User: The target is an RNA recognition motif domain-containing protein from Ditylenchus destructor, and the binder is a 112-residue nanobody.

Target sequence: MASIVVDNLSGTVTEDDLREEFSTYGKVTNIRLNNGSATIDFDTFKASQVAIGCMNNQELKGRLVHCHLQSTCNPSHAIH

Starting nanobody: EVQLVESGGGLVQAGGSLRLSCVASGIITDNNAMAWYRQPPGNERDWVATIYKDITVYADSVKGRFTVSRDNAKNTLYLQMNSLEPEDTATYYCWDDPRRIWGQGTLVTVSS

This is the structural model for those sequences.
Amino acid sequence: MASIVVDNLSGTVTEDDLREEFSTYGKVTNIRLNNGSATIDFDTFKASQVAIGCMNNQELKGRLVHCHLQSTCNPSHAIH
Amino acid sequence: EVQLVESGGGLVQAGGSLRLSCVASGIITDNNAMAWYRQPPGNERDWVATIYKDITVYADSVKGRFTVSRDNAKNTLYLQMNSLEPEDTATYYCWDDPRRIWGQGTLVTVSS
């Protein structure tokens, strides 16, 4: 399982828009949309790699979005 | 300008196999993410499989039966479909990202 962060979302983007678009890249297990940014969870790391490769610097509803991996480690539990 | 042309569709009996091709008129590389979608009659277009570099991902309904691949020297994306079921009946479309273009589709009919 891996999560990505999608930034620079248009204010018109809905969770359904994100689910439709990002389901192209793999199985989406969850979406959290907030303040022009979203976190999208995929069932595999492979799907997250495809999603970033395909959607980073691409248009969604007329705006270029930015995609990157969210850490799969919980920072509060990580030992440096 | 780049165009995508799907071929290889046809009528096949359940349990059979079929190989689809998608030929691009322009250069494709490992930096292109390419995908197959399908649209069953009277239904929405559904994602089937995607290949990006050497990463392949599949919809749950086709895992273990379908294999996506590509030959960049031939500018061609392939979908090998095995153990076909009537539920696989659809028009199959090729997708090229980042160009974000569709082909015209090739019809696959799986009879029981």

How does this design sit on the target?

Advisor: Every structure and outcome here is computed, not measured in an assay. Numbering runs sequentially along each chain, without an antibody scheme.

The nanobody rests mainly on the target's helices. From CDR2, Tyr52, Ile55 and Val57 cover the helical stretch from target Lys46 to Gly53, while Ala33 of CDR1 meets target Cys54. Framework Tyr37 and CDR2 Thr50 hydrogen-bond to target Thr24, and framework Trp47 lies against target Gly26. Salt bridges join CDR3 Arg100 to target Glu21 and framework Asp60 to target Lys27, although Asp60 also sits near the like charge of target Asp43.

Each mutant is built on and compared with the reference, the best design so far, beginning with this one.

User: Would Tyr52→Arg make the binder better?

Advisor: Probably not; it looks worse. Tyr52 lies against target Val50 and Gly53, whereas the arginine mutant cannot be placed reliably. A flat ring plausibly suits this nonpolar patch of helix better than a flexible, charged chain.

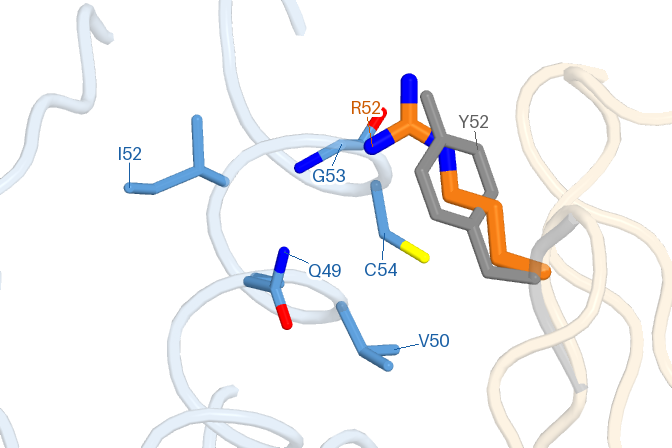
Tyr52→Arg overlaid on the earlier pose near target Val50, Gly53 and Cys54, with the old side chain gray, the new one orange and target residues blue. In every panel, a dashed line is a polar contact in that particular model; the text counts only contacts that most of the models share.

User: Would the Arg100→Tyr mutant be preferred over the reference for engaging the target?

Advisor: No, the reference is predicted to bind better. Tyrosine lacks the positive charge that pairs Arg100 with target Glu21. Losing that salt bridge is a likely cause, though the mutant's placement is too uncertain to show new contacts.

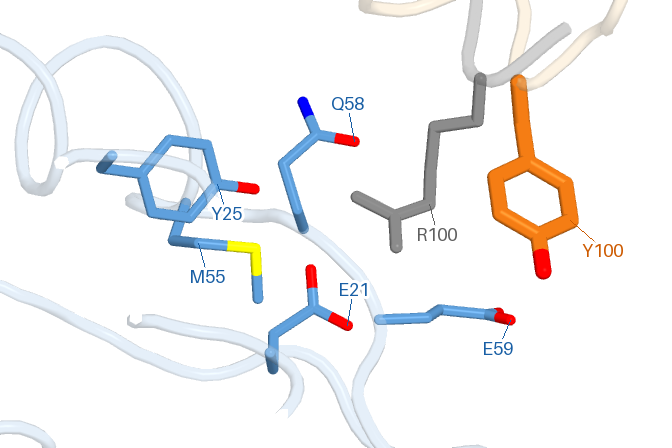
Arg100→Tyr overlaid on the earlier pose, with target Glu21, Tyr25 and Glu59.

User: Does Val57→Phe lose or gain affinity relative to the reference?

Advisor: It is predicted to lose affinity. Val57 fits against target Lys46 and Ala47, and no dependable arrangement emerges with phenylalanine. The ring may be too bulky for a space that suits valine.

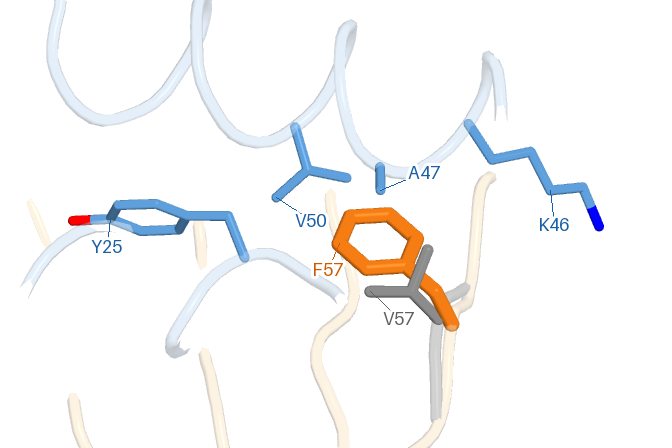
Val57→Phe overlaid on the earlier pose, with target Lys46, Ala47 and Val50.

User: If the binder carried Arg100→Val, would its binding get stronger?

Advisor: No, it is expected to weaken instead. A short, nonpolar side chain cannot replace the salt bridge from CDR3 to target Glu21, and the modelled complex becomes uncertain. Two quite different neutral residues faring worse suggests that the charge matters.

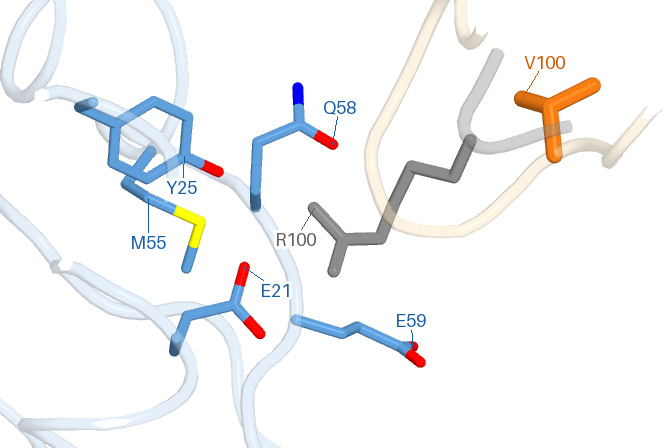
Arg100→Val overlaid on the earlier pose, with target Glu21, Tyr25 and Glu59.

User: How does Asp97→Pro compare with the reference in affinity?

Advisor: It outperforms the reference in the predictions and is carried forward. Asp97 in CDR3 only grazes target Tyr25 and Cys54, while proline settles against target Thr24 and Tyr25. Its nonpolar ring probably suits that surface better than a carboxylate, which is costly to remove from water. It may also stiffen the loop.

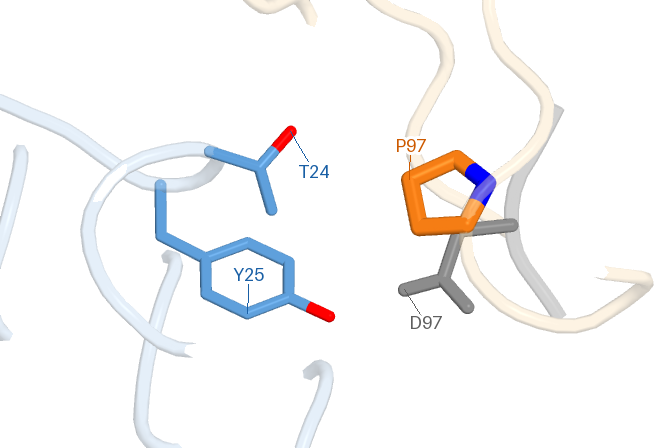
Asp97→Pro beside target Thr24 and Tyr25, with the old binder overlaid on the new pose.

User: Would Arg100→Glu improve this new reference?

Advisor: Probably not; it looks far worse. The substitution puts a negative charge where arginine pairs with target Glu21, and the mutant has no trustworthy placement. Attraction has presumably turned into repulsion.

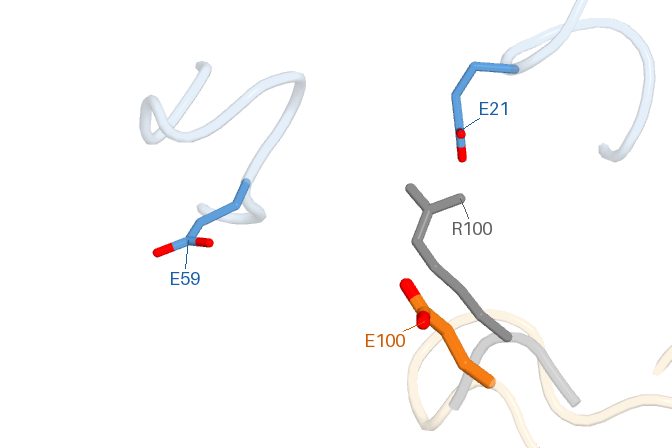
Arg100→Glu with target Glu21 and Glu59.

User: Would Arg100→Lys be preferred over the reference?

Advisor: Yes, it is predicted to bind better, so Lys100 joins Pro97 in the reference. Lysine keeps the salt bridge to target Glu21, supporting the idea that this position needs a positive charge. Since both residues make that bridge, the contacts do not explain lysine's advantage.

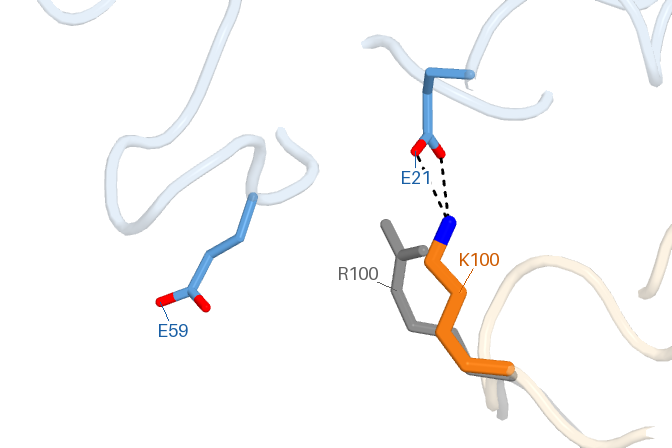
Arg100→Lys with target Glu21 and Glu59.

User: Does Ile55→Phe gain or lose affinity?

Advisor: It loses affinity in the predictions. At this CDR2 position, both side chains rest against target Lys46, Gln49 and Val50, so no lost partner accounts for the result. A rigid aromatic ring may fit less comfortably than a smaller aliphatic chain.

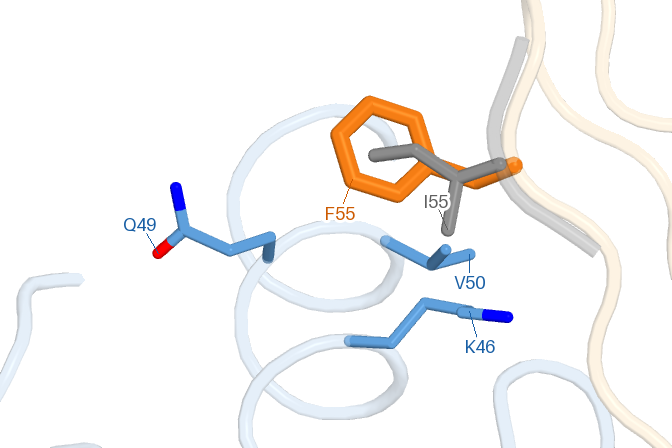
Ile55→Phe with target Lys46, Gln49 and Val50.

User: If the binder carried Trp95→Gln, would it bind more strongly?

Advisor: No, the computed binding weakens. Trp95 in CDR3 only brushes target Thr24, and glutamine actually gains a hydrogen bond to it, so the contacts leave the loss unexplained. Tryptophan's bulk might support the nanobody's own loop, and a new hydrogen bond need not repay the loss of that support.

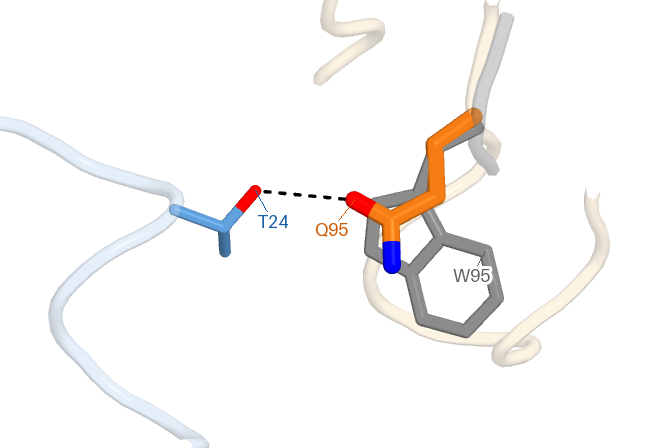
Trp95→Gln with target Thr24.

User: How does the affinity of Pro98→Arg compare with that of the reference?

Advisor: It is predicted to outperform the reference, and Arg98 is kept alongside Pro97 and Lys100. Pro98 in CDR3 makes no consistent contact, while arginine reaches just far enough to skim target Cys54 and Gln58. The added reach or a freer backbone could help, but such light contact is thin evidence.

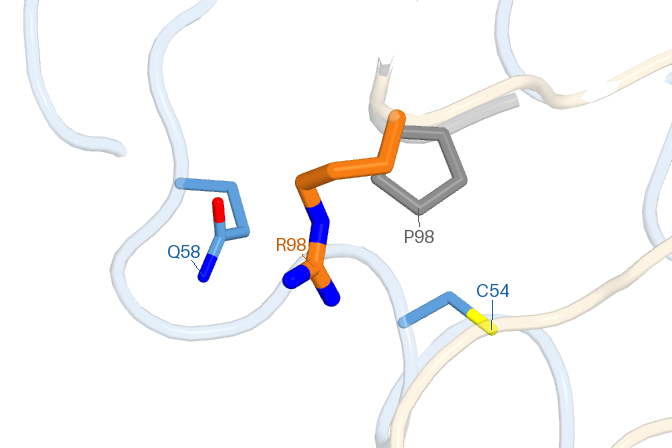
Pro98→Arg with target Cys54 and Gln58.

User: Would Arg98→Asn make the binder better?

Advisor: Probably not; it looks worse, so Arg98 stays. Asparagine retains a faint contact with target Gln58 but loses the one with Cys54. Since it too frees the backbone from proline's constraint, arginine's length or charge seems to contribute.

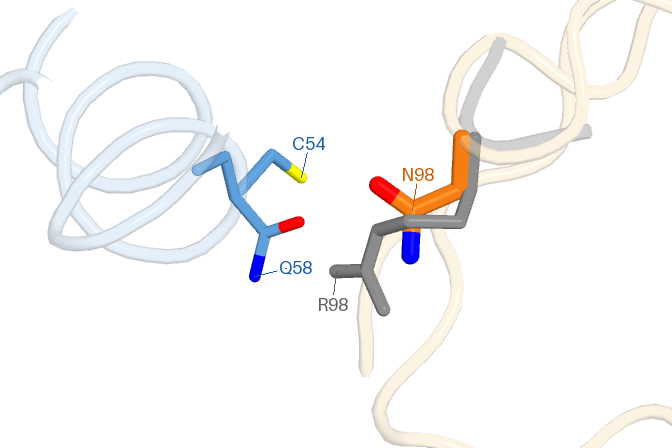
Arg98→Asn with target Cys54 and Gln58.

User: Would Tyr52→Leu be preferred for engaging the target?

Advisor: No, the reference is expected to bind better. In the current reference, Tyr52 covers target Val50, Gly53 and Cys54 and hydrogen-bonds to the Gly53 backbone. Leucine meets the same residues but cannot make that bond. Together with the arginine result, this suggests the site favors a flat ring bearing a hydroxyl.

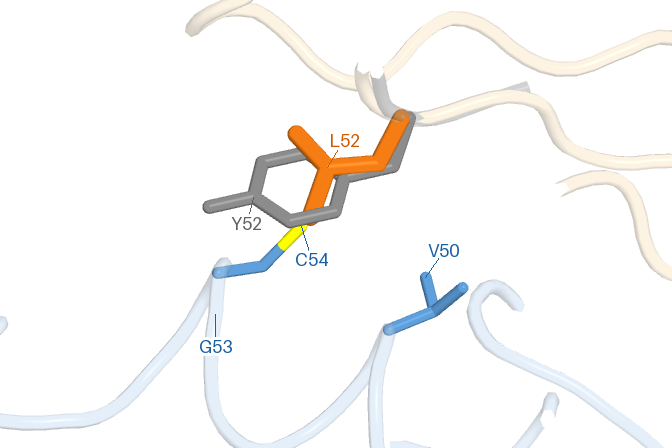
Tyr52→Leu with target Val50, Gly53 and Cys54.

User: Does the binder lose or gain affinity with Thr50→Val?

Advisor: Neither gain nor loss is predicted, and the reference keeps threonine. Binder Thr50 hydrogen-bonds to the backbone of target Thr24. The similarly shaped valine instead nestles against the target's Tyr25 and Val50, while binder Trp95 gains a hydrogen bond to target Thr24. These changes appear to offset one another.

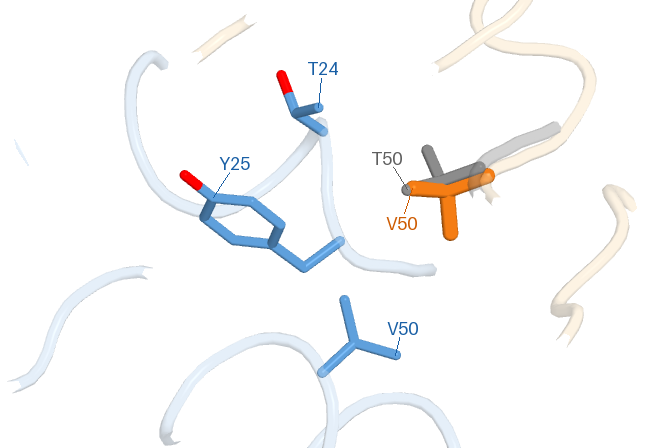
Binder Thr50→Val with target Thr24, Tyr25 and Val50.

User: If the binder carried Ala33→Tyr, would binding get stronger?

Advisor: No, it is predicted to weaken greatly. In the reference, Ala33 of CDR1 lightly touches target Tyr25 and Cys54, and with tyrosine no credible docking emerges. There is probably too little room for a large ring: a light contact does not necessarily mean an empty pocket.

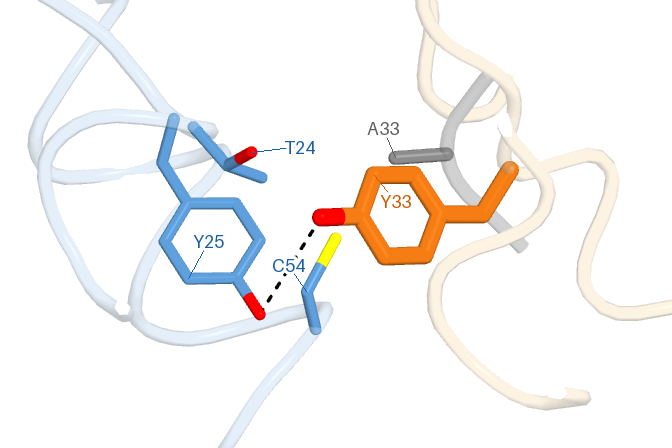
Ala33→Tyr with target Thr24, Tyr25 and Cys54.

User: How does Thr50→Asp compare with the reference in affinity?

Advisor: Its predicted affinity falls far short. Threonine donates a hydrogen bond to, or accepts one from, the backbone of target Thr24, whereas the aspartate mutant has no reliable placement. Because valine is tolerated without that bond, the likelier problem is a negative charge buried in the interface.

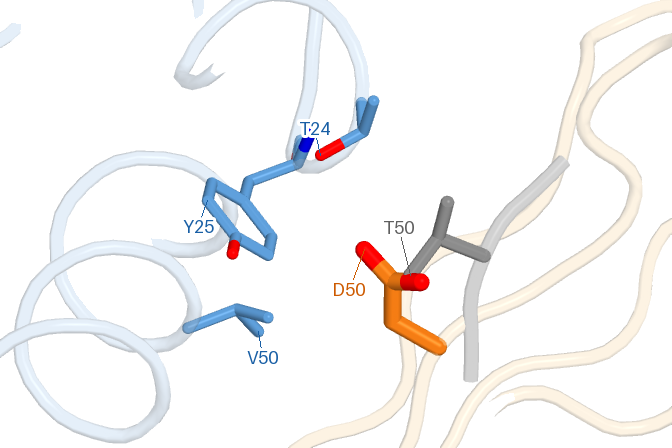
Binder Thr50→Asp with target Thr24, Tyr25 and Val50.

User: Would Val57→Ser make the binder better?

Advisor: Probably not; it looks far worse. Valine's close fit against target Lys46 and Ala47 gives way to glancing contacts with target Tyr25, Gly26 and Ala47. A new salt bridge between binder Lys63 and target Asp43 does not rescue the design. With phenylalanine also disfavored, this position seems to need a compact, nonpolar side chain.

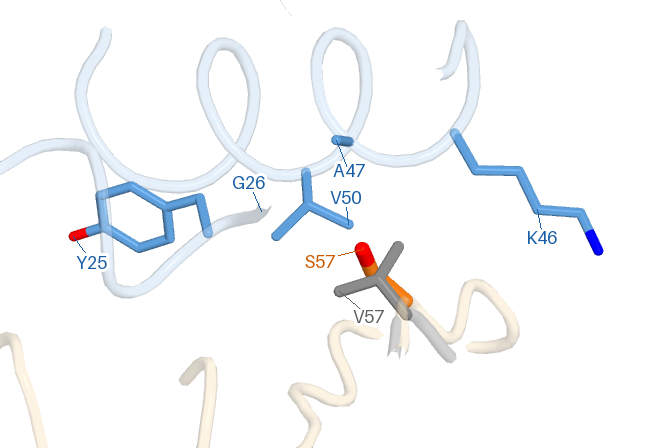
Val57→Ser with target Tyr25, Gly26, Lys46 and Ala47.

User: Would Ile55→Leu be preferred over the reference?

Advisor: No; neither is predicted to bind better, so Ile55 remains. Leucine has the same size and nonpolar character and covers the same target residues, Lys46, Gln49 and Val50, which probably explains the tie. The bridge from binder Lys63 to target Asp43 appears here too, without a clear net benefit.

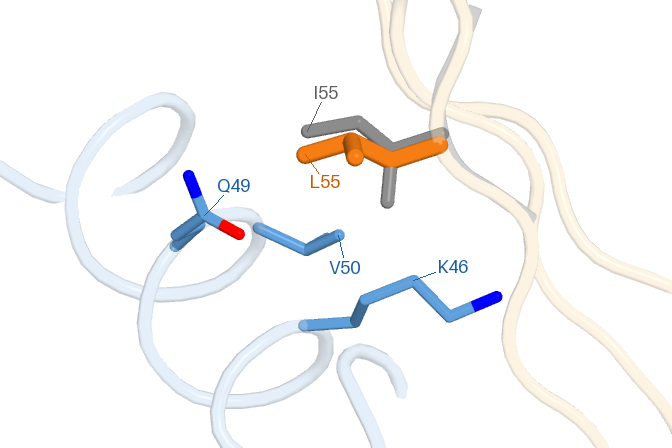
Ile55→Leu with target Lys46, Gln49 and Val50.

User: Which design is best overall?

Advisor: The one carrying Asp97→Pro/Pro98→Arg/Arg100→Lys, all in CDR3. It is predicted to bind far better than the starting design, and its interface is modelled with confidence.

Final sequence: EVQLVESGGGLVQAGGSLRLSCVASGIITDNNAMAWYRQPPGNERDWVATIYKDITVYADSVKGRFTVSRDNAKNTLYLQMNSLEPEDTATYYCWDPRRKIWGQGTLVTVSS

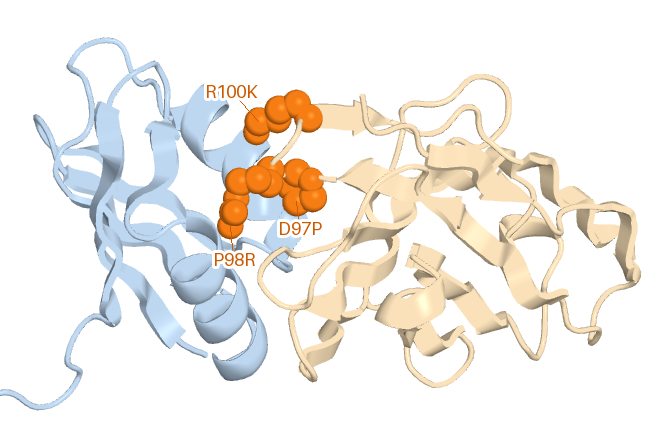
The whole final complex, with the target pale blue, the binder pale orange and the side chains that differ from the start as orange spheres.

User: What does this target want from a binder?

Advisor: The predictions favor closely fitted CDR2 side chains along the helical stretch from target Lys46 to Cys54: tyrosine at binder position 52, isoleucine or leucine at 55, and valine at 57. The backbone of binder Thr56 adds a hydrogen bond to target Lys46.

Around target Thr24 and Tyr25, they favor proline at binder position 97, threonine or valine at 50, a small alanine at 33, and tryptophan over glutamine at 95. Framework Tyr37 and Trp47 also hold target Thr24, and Asp60 pairs with target Lys27, though no substitution tests these three. Binder position 100 does best with a positive charge facing target Glu21, lysine ahead of arginine, and arginine is the preferred residue of those tried at 98.

The predictions argue against aromatic bulk at binder positions 33, 55 and 57, arginine or leucine at 52, and neutral residues at 100. The substitutions most worth avoiding are aspartate at 50, glutamate at 100, tyrosine at 33 and serine at 57.